# Reshaping a minibinder against lymphocyte antigen 86

How does a small protein grip a surface that mixes greasy side chains, charged ones and exposed backbone? That is the problem posed by this site on lymphocyte antigen 86 from Clupeoidei. Its nonpolar residues need cover, while any polar group that gets buried needs a partner to replace the water it loses.

The target sequence: MALLFMSQAVLLFKATAEQVRWPEHVLCNSPNFQLSYVSCDPFQDVGLTLNPCPDLHSVQVNSSLSLVLNHSIEELYLSLDLIHGDQKPIHYDDSLCLSHLPRFTFCGRRKGELVNHDWPLKIKAIRYIKGQFNAEIRLVNQDGHQIACANVSLNKG

The starting binder, 67 residues long: MSDEEEEALYAILLIPISFFSGDDFENATVTYGDNVMRPVEVLRKAARELGEDDEIARYLLERLRRR

In silico complex, binder last:
């Protein structure tokens, strides 16, 4: 009985330790702007880039998303939870792909296809943001399947 | 909701608004505590609370107008 419980605990510990150990990706590491992310999807990493890193004089940046779809995205929903300091969390929901209103060229892609999408951002408001922010960003399709998950950390001086 | 909490909410909303290019908030919602709101309503209120001479308020109003 005790050996059975110990072996079950070891298996659970091993599965937990192996499941969520994606590398931390540092997007920006300047003295006044530090941005990094870790995939929170247990089955895949996600590629995000930002170039150049924003500063007080450079508010236009190119961002990119790269991932291989584990599920189709006829519809795609964004869920974002944001925490700043000791404030109550903010939850933001949006629809990125609807079957009759696709906002992006990758809307409607199927399982196994690559999404590699670049878009310019105007991060003008970032110059007025200060402090530590943590966010969890999830993408979910029409069937409730998770497409991507990222935990993001931003520190702005 | 206190004025301080409301002001903090407006500042935090600037992050998702800055990252998404479409400017289409028609299907977007914001939840803070028990409050469920539309992003454009929060941004308009923030612009009024910050004042017409504030740089953030002018930026927010510009974003809302370019729709």
């Amino acid at each position: 009985m005790a050996l059975l419980f110990m072996s079950q605990a070891v298996l659970l510990f091993k599965a937990t330790a192996e499941q969520v150990r994606w590398p931390e990706h540092v997007l920006c590491n300047s003295p006044n702007f530090q941005l990094s992310y870790v995939s929170c999807d247990p089955f895949q990493d996600v590629g995000l880039t930002l170039n150049p890193c924003p500063d007080l004089h450079s508010v236009q940046v190119n961002s990119s998303l790269s991932l291989v779809l584990n599920h189709s995205i006829e519809e795609l929903y964004l869920s974002l939870d944001l925490i700043h300091g000791d404030q109550k969390p903010i939850h933001y929901d949006d629809s990125l792909c609807l079957s009759h209103l696709p906002r992006f060229t990758f809307c409607g892609r199927r399982k196994g296809e690559l999404v590699n999408h670049d878009w310019p951002l105007k991060i003008k408001a970032i110059r007025y943001i200060k402090g530590q922010f943590n966010a969890e960003i999830r993408l979910v399709n029409q069937d409730g399947h998770q497409i991507a998950c990222a935990n993001v950390s931003l520190n702005k001086g | 909701m206190s004025d301080e909490e409301e002001e903090a909410l407006y500042a935090i909303l600037l992050i998702p608004i800055s990252f998404f290019s479409g400017d289409d908030f028609e299907n977007a919602t914001v939840t803070y505590g028990d409050n469920v709101m539309r992003p454009v309503e929060v941004l308009r209120k923030a612009a009024r609370e910050l004042g017409e001479d504030d740089e953030i308020a002018r930026y927010l109003l510009e974003r809302l107008r370019r729709r």

The binder's first helix lies against target residues including Leu78, Ile90, Tyr92 and Leu121. A binder strand pairs with the target's backbone at His91 and Asp93, and the third helix meets the target around Lys124 to Tyr128.

Every structure and outcome here is computed, and none has been confirmed by experiment. A script chooses the replacements, always in the binder. Each design is built from and compared with the working design, the best one so far.

## 1. A28Y

Our calculations indicate that A28Y strongly disfavors complex formation. The binder's Ala28 sits in the loop just before its strand, tucked against the target's Tyr92 and Asp94. With tyrosine there, no reliable binding arrangement emerges. A space that suits a methyl group plausibly cannot hold an aromatic ring.

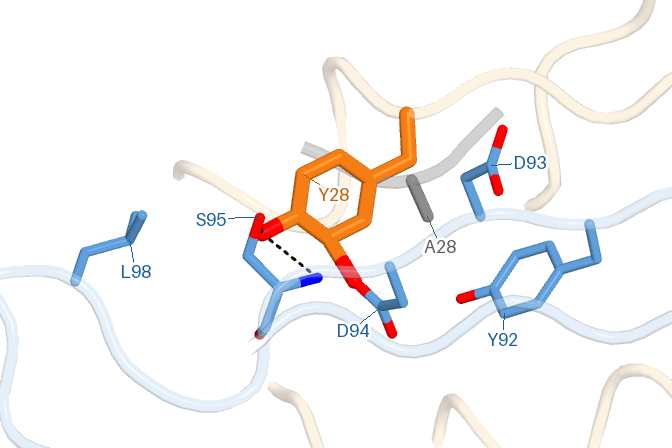
A28Y near the target's Tyr92, Asp93 and Asp94, with the old side chain gray, the new one orange and target residues blue, as in all the close-ups. The close-ups each come from a single predicted structure, whose polar contacts are dashed; only those that persist from model to model count as bonds in the text.

## 2. F25Y and E55K

For the F25Y and E55K variant, predicted binding persists about unchanged. Either ring at binder loop position 25 only grazes the target's Tyr92. In the third helix, Glu55 has no stable contact and lysine merely brushes the target's Tyr128, so both positions seem peripheral here.

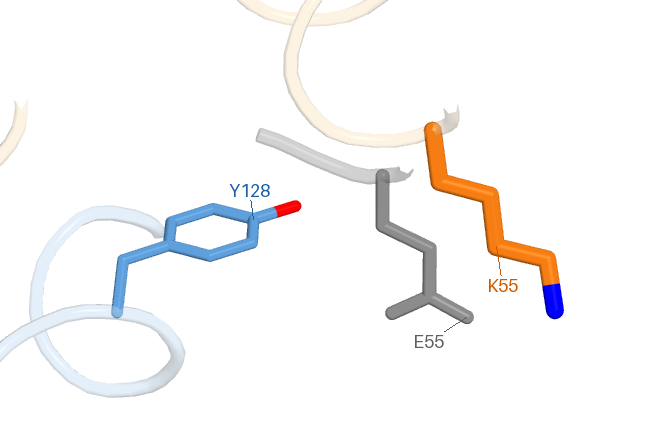
E55K and the target's Tyr128.

## 3. I15V and P16N

I15V and P16N on the binder leave modelled binding flat against the working design. These first-helix positions give up their contacts with the target's Ile129 and Tyr92, respectively. The binder shifts, and its Ile17 moves onto Tyr92, perhaps offsetting these and other lost contacts.

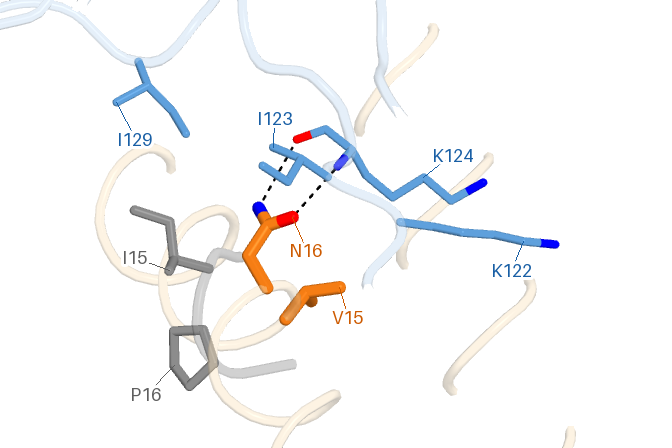
I15V and P16N near the target's Lys122, Ile123, Lys124 and Ile129, with the old binder laid onto the new pose.

## 4. I12K and A28N

In terms of predicted binding, I12K with A28N makes the binder far inferior to the working design. No dependable complex is found. Ile12, in the first helix, rests on the target's Leu82 and Ile90, an unwelcoming place for a charge, while asparagine may crowd position 28. Either replacement could be responsible.

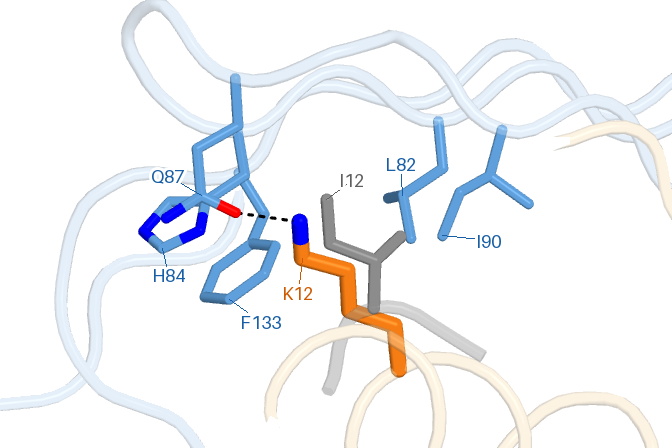
I12K among the target's Leu82, Ile90 and Phe133.

## 5. F25P and Y59H

Our calculations indicate that F25P with Y59H disfavors complex formation, and the binder's placement becomes uncertain. Proline restricts the loop that only skims the target's Tyr92. Histidine is smaller and more polar than the third helix's Tyr59, which lies against the target's Lys124 and Ala125. The two effects cannot be separated.

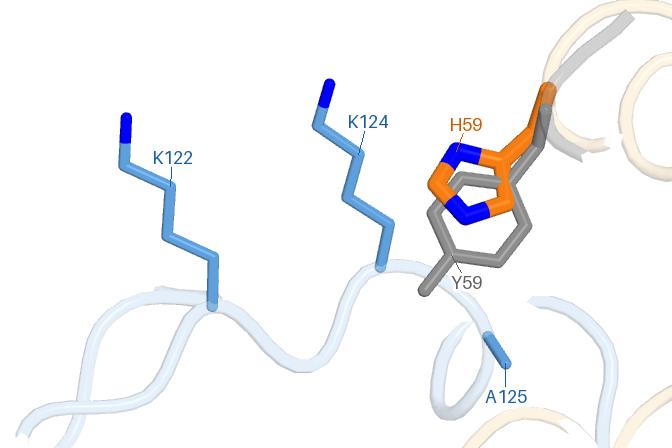
Y59H beside the target's Lys122, Lys124 and Ala125.

## 6. P39R

For the P39R variant, binding probably deteriorates sharply. Pro39, in the binder's second helix, makes only glancing contact with the target's Tyr92, yet the arginine variant has no convincing docked structure. So faint a contact does not explain the loss; proline may help shape the binder itself.

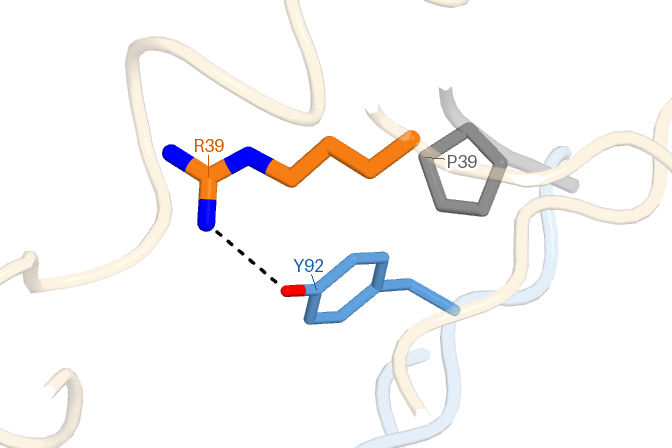
P39R and the target's Tyr92.

## 7. N27R

N27R on the binder moves predicted binding up from the working design. Loop residue Asn27 only brushes the target's Asp93, Asp94, Ser95 and Leu98, whereas arginine lays its long side chain against Leu98. Nearby, the binder's Asp24 gains a salt bridge to the target's Arg103, so some of the benefit may come from a resettled loop. This becomes the working design.

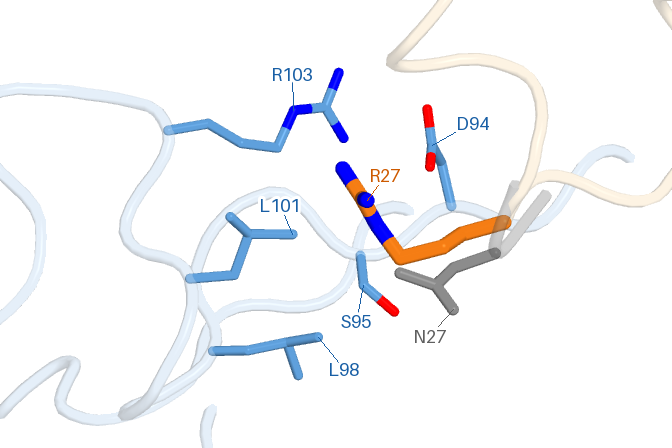
N27R near the target's Leu98, Leu101 and Arg103.

## 8. A8G

In terms of binding, A8G presumably puts the binder on par with the working design. Alanine and glycine at this first-helix position both hardly reach the target's Gln87, so the methyl group appears to add little. A new hydrogen bond from the binder's Glu4 to Gln87 brings no evident gain.

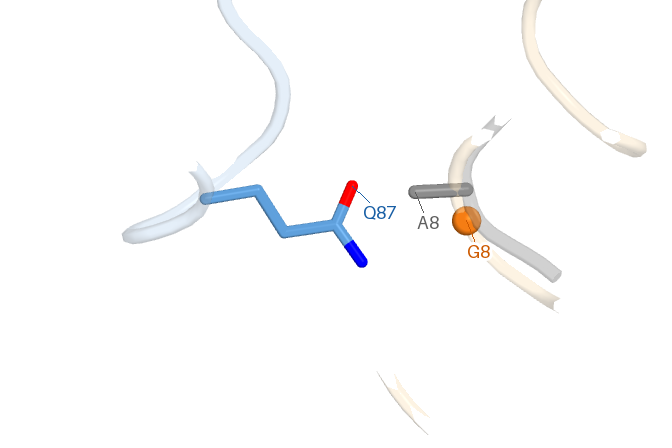
A8G and the target's Gln87.

## 9. T29R

Our calculations indicate that T29R heavily disfavors complex formation. Thr29 belongs to the binder's strand and forms a backbone hydrogen bond with the target's Asp93. Arginine could in principle make the same bond, but the variant has no trustworthy bound position. Threonine's branched side chain favors strands and may keep this one in shape.

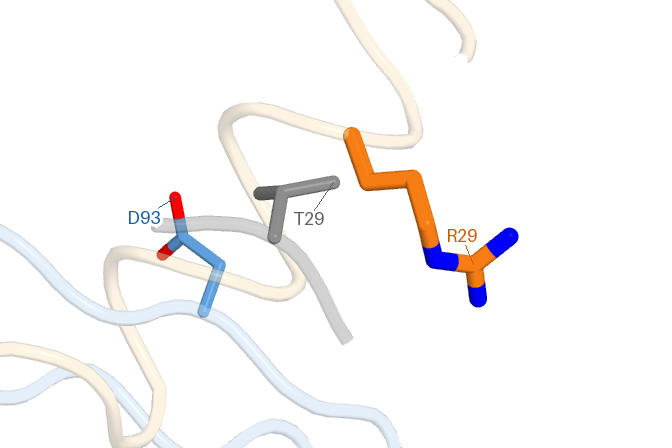
T29R beside the target's Asp93, with the variant laid onto the earlier design's pose.

## 10. I15D and P16I

For the I15D and P16I variant, binding probably improves. Ile15 by now only grazes the target's Ile129. Aspartate instead nestles against the target's Ile123, Lys124 and Ala125 and hydrogen-bonds to the backbone of the last two. This is where a target helix begins, and a carboxylate suits the free NH groups typical of such spots.

Ile16 keeps proline's contact with the target's Tyr92 and also reaches Leu80, while the binder's Ala8 and Ala11 settle against the target helix. Both replacements look useful, though neither is tested alone, and both enter the working design.

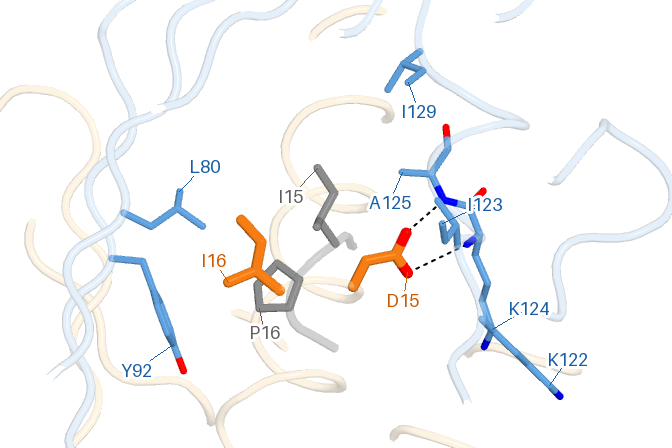
I15D and P16I with the target's Leu80, Tyr92, Ile123, Lys124 and Ala125.

## 11. E5D

E5D on the binder keeps computed binding level with the working design. Glu5, early in the first helix, has no lasting contact, while aspartate touches and hydrogen-bonds to the target's Gln87. A bond at the interface's edge probably does little more than replace one to water.

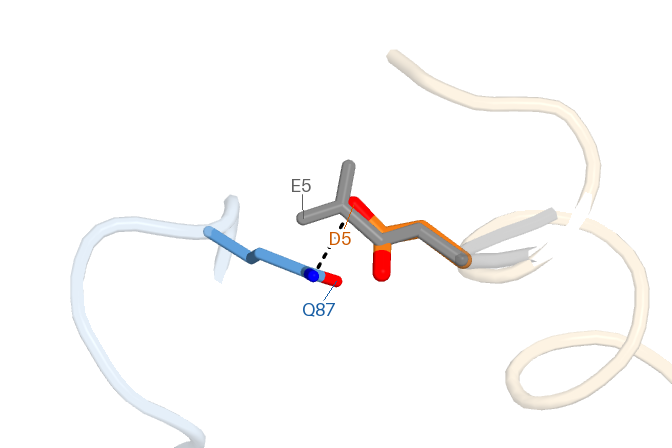
E5D and the target's Gln87.

## 12. T31V

As for predicted binding, T31V leaves the binder on par with the working design. Both strand residues lean on the target's His91 and hydrogen-bond to it backbone to backbone. Valine has threonine's branched shape without the hydroxyl, which therefore seems dispensable.

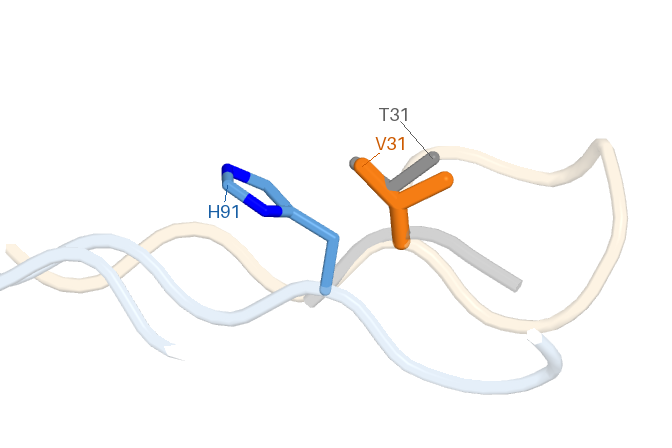
T31V and the target's His91.

## 13. A28K

Our calculations indicate that A28K disfavors complex formation. Lysine makes a salt bridge with the target's Asp94 but gives up alanine's contact with Tyr92, and the binder's Thr29 loses its backbone bond to the target's Asp93. The longer side chain appears to buy an ion pair at the expense of strand pairing.

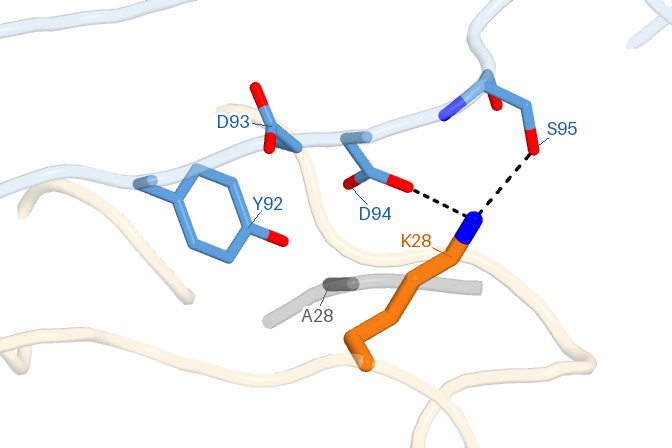
A28K beside the target's Tyr92, Asp93 and Asp94.

## 14. E7D and E55Q

For the E7D and E55Q variant, binding probably stays about the same. In the first helix, Asp7 sits more closely against the target's Tyr128 than glutamate does. Gln55 still just brushes the target's Lys124 and no longer reaches Arg127. These look like minor adjustments at the rim.

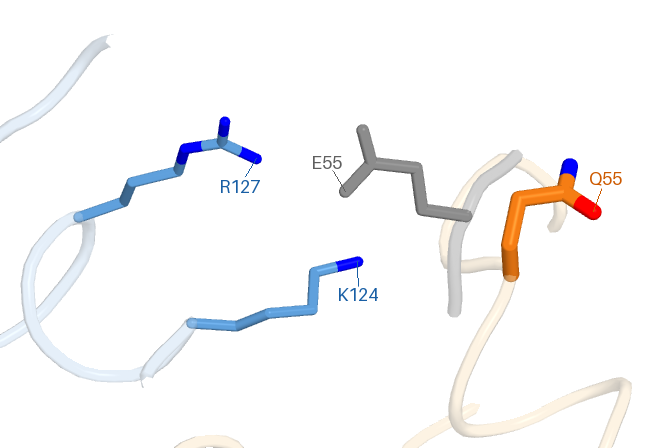
E55Q near the target's Lys124 and Arg127.

## 15. A11M and R27N

A11M and R27N on the binder hold predicted binding flat. Met11, in the first helix, adds the target's Lys124 to alanine's contacts with Ala125 and Tyr128. Arg27 now lies against the target's Leu101, close to the like charge of Arg103, and asparagine gives up both the contact and the possible repulsion. The replacements may offset each other, or Arg27 may matter less by now.

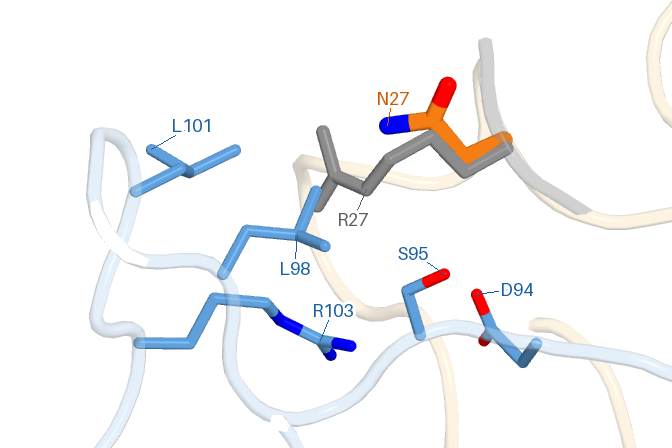
R27N near the target's Leu98, Leu101 and Arg103.

## 16. R27K

In terms of binding, R27K presumably makes the binder a match for the working design. Lysine loses arginine's contact with the target's Leu101 and finds no steady partner, while the binder's Phe20 trades the target's Tyr92 for Leu80 and Ile137. Arginine's own contact thus seems inessential at this stage, although Arg27 stays in the working design.

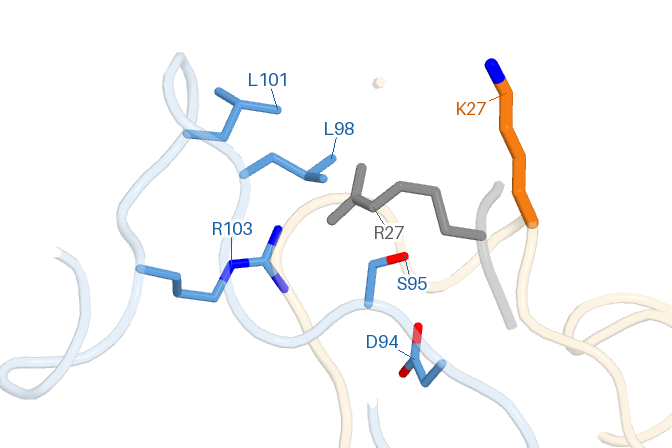
R27K with the target's Leu98, Leu101 and Arg103.

## 17. V30E

Our calculations indicate that V30E greatly disfavors complex formation, leaving no credible bound arrangement. Val30 sits in the binder's strand against the target's Tyr92. Glutamate likely brings a charge into a nonpolar contact, and it is also less inclined to form a strand.

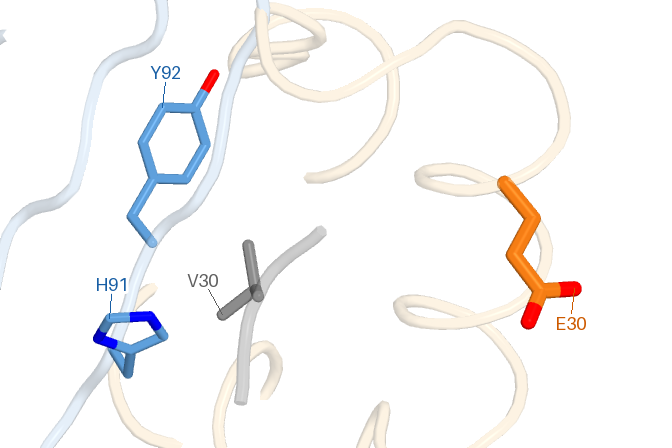
V30E near the target's His91 and Tyr92, with the variant laid onto the earlier design's pose.

## 18. A28Q

For the A28Q variant, binding probably deteriorates. Glutamine keeps alanine's contacts with the target's Tyr92 and Asp94 and adds a hydrogen bond to Asp94. However, the binder's Ile12 and Phe20 lose touch with the target's Leu82 and Leu96, respectively. As with tyrosine and lysine, extra bulk here seems to disturb the wider fit.

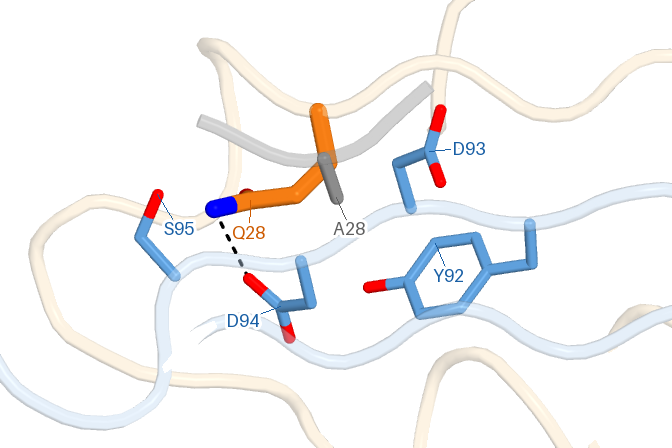
A28Q beside the target's Tyr92 and Asp94.

## 19. F19I

F19I on the binder raises predicted binding over the working design. Phe19, in the first helix, rests on the target's Trp119 and Leu121; isoleucine keeps Leu121 and exchanges Trp119 for Ile123. The binder's Ser18 gains a hydrogen bond to the backbone of the target's Lys122, and its Phe20 reaches the target's Leu80 and Ile137. Some contacts at binder positions 8, 12 and 16 lapse, but the compact side chain may seat the helix better overall. The replacement is kept.

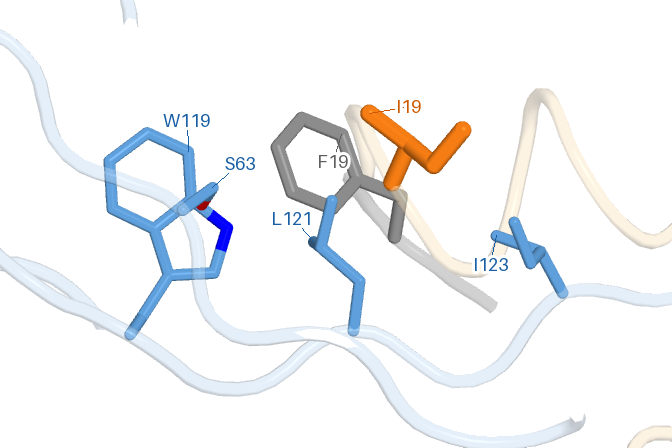
F19I among the target's Trp119, Leu121 and Ile123.

## What this target wants

The best design carries I15D, P16I, F19I and N27R. It is predicted to bind far better than the start, with a confidently modelled interface.

Its sequence: MSDEEEEALYAILLDIISIFSGDDFERATVTYGDNVMRPVEVLRKAARELGEDDEIARYLLERLRRR

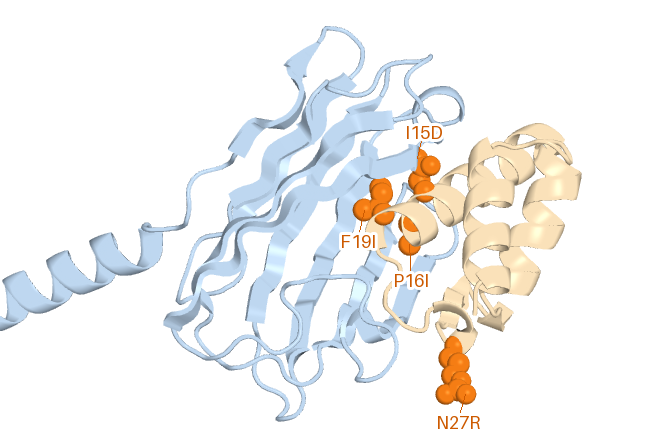
The whole final complex, with the target pale blue, the binder pale orange and side chains that differ from the start as orange spheres.

The predictions favor a largely nonpolar first helix: Ile12 against the target's Ile129 and Phe133, Ile16 against Tyr92, and Phe20 among Leu78, Leu80, Tyr92 and Ile137. At binder position 19, isoleucine is preferred to phenylalanine. The notable polar anchor is the binder's Asp15, favored together with Ile16, which meets the target's backbone at Lys124 and Ala125.

They also favor an intact strand pairing with the target's His91 and Asp93, with small Ala28 leading into branched Thr29 and nonpolar Val30, then threonine or valine at binder position 31. Arginine at position 27 helps when introduced but later appears replaceable.

The changes to avoid, by these calculations, are bulk at binder position 28, arginine at 29 or 39, and glutamate at 30. Lysine at 12, proline at 25 and histidine at 59 are suspect, though each is tested only in a pair. An added hydrogen bond or salt bridge is not enough by itself: at the rim it earns little, and at position 28 it does not make up for the disturbed fit.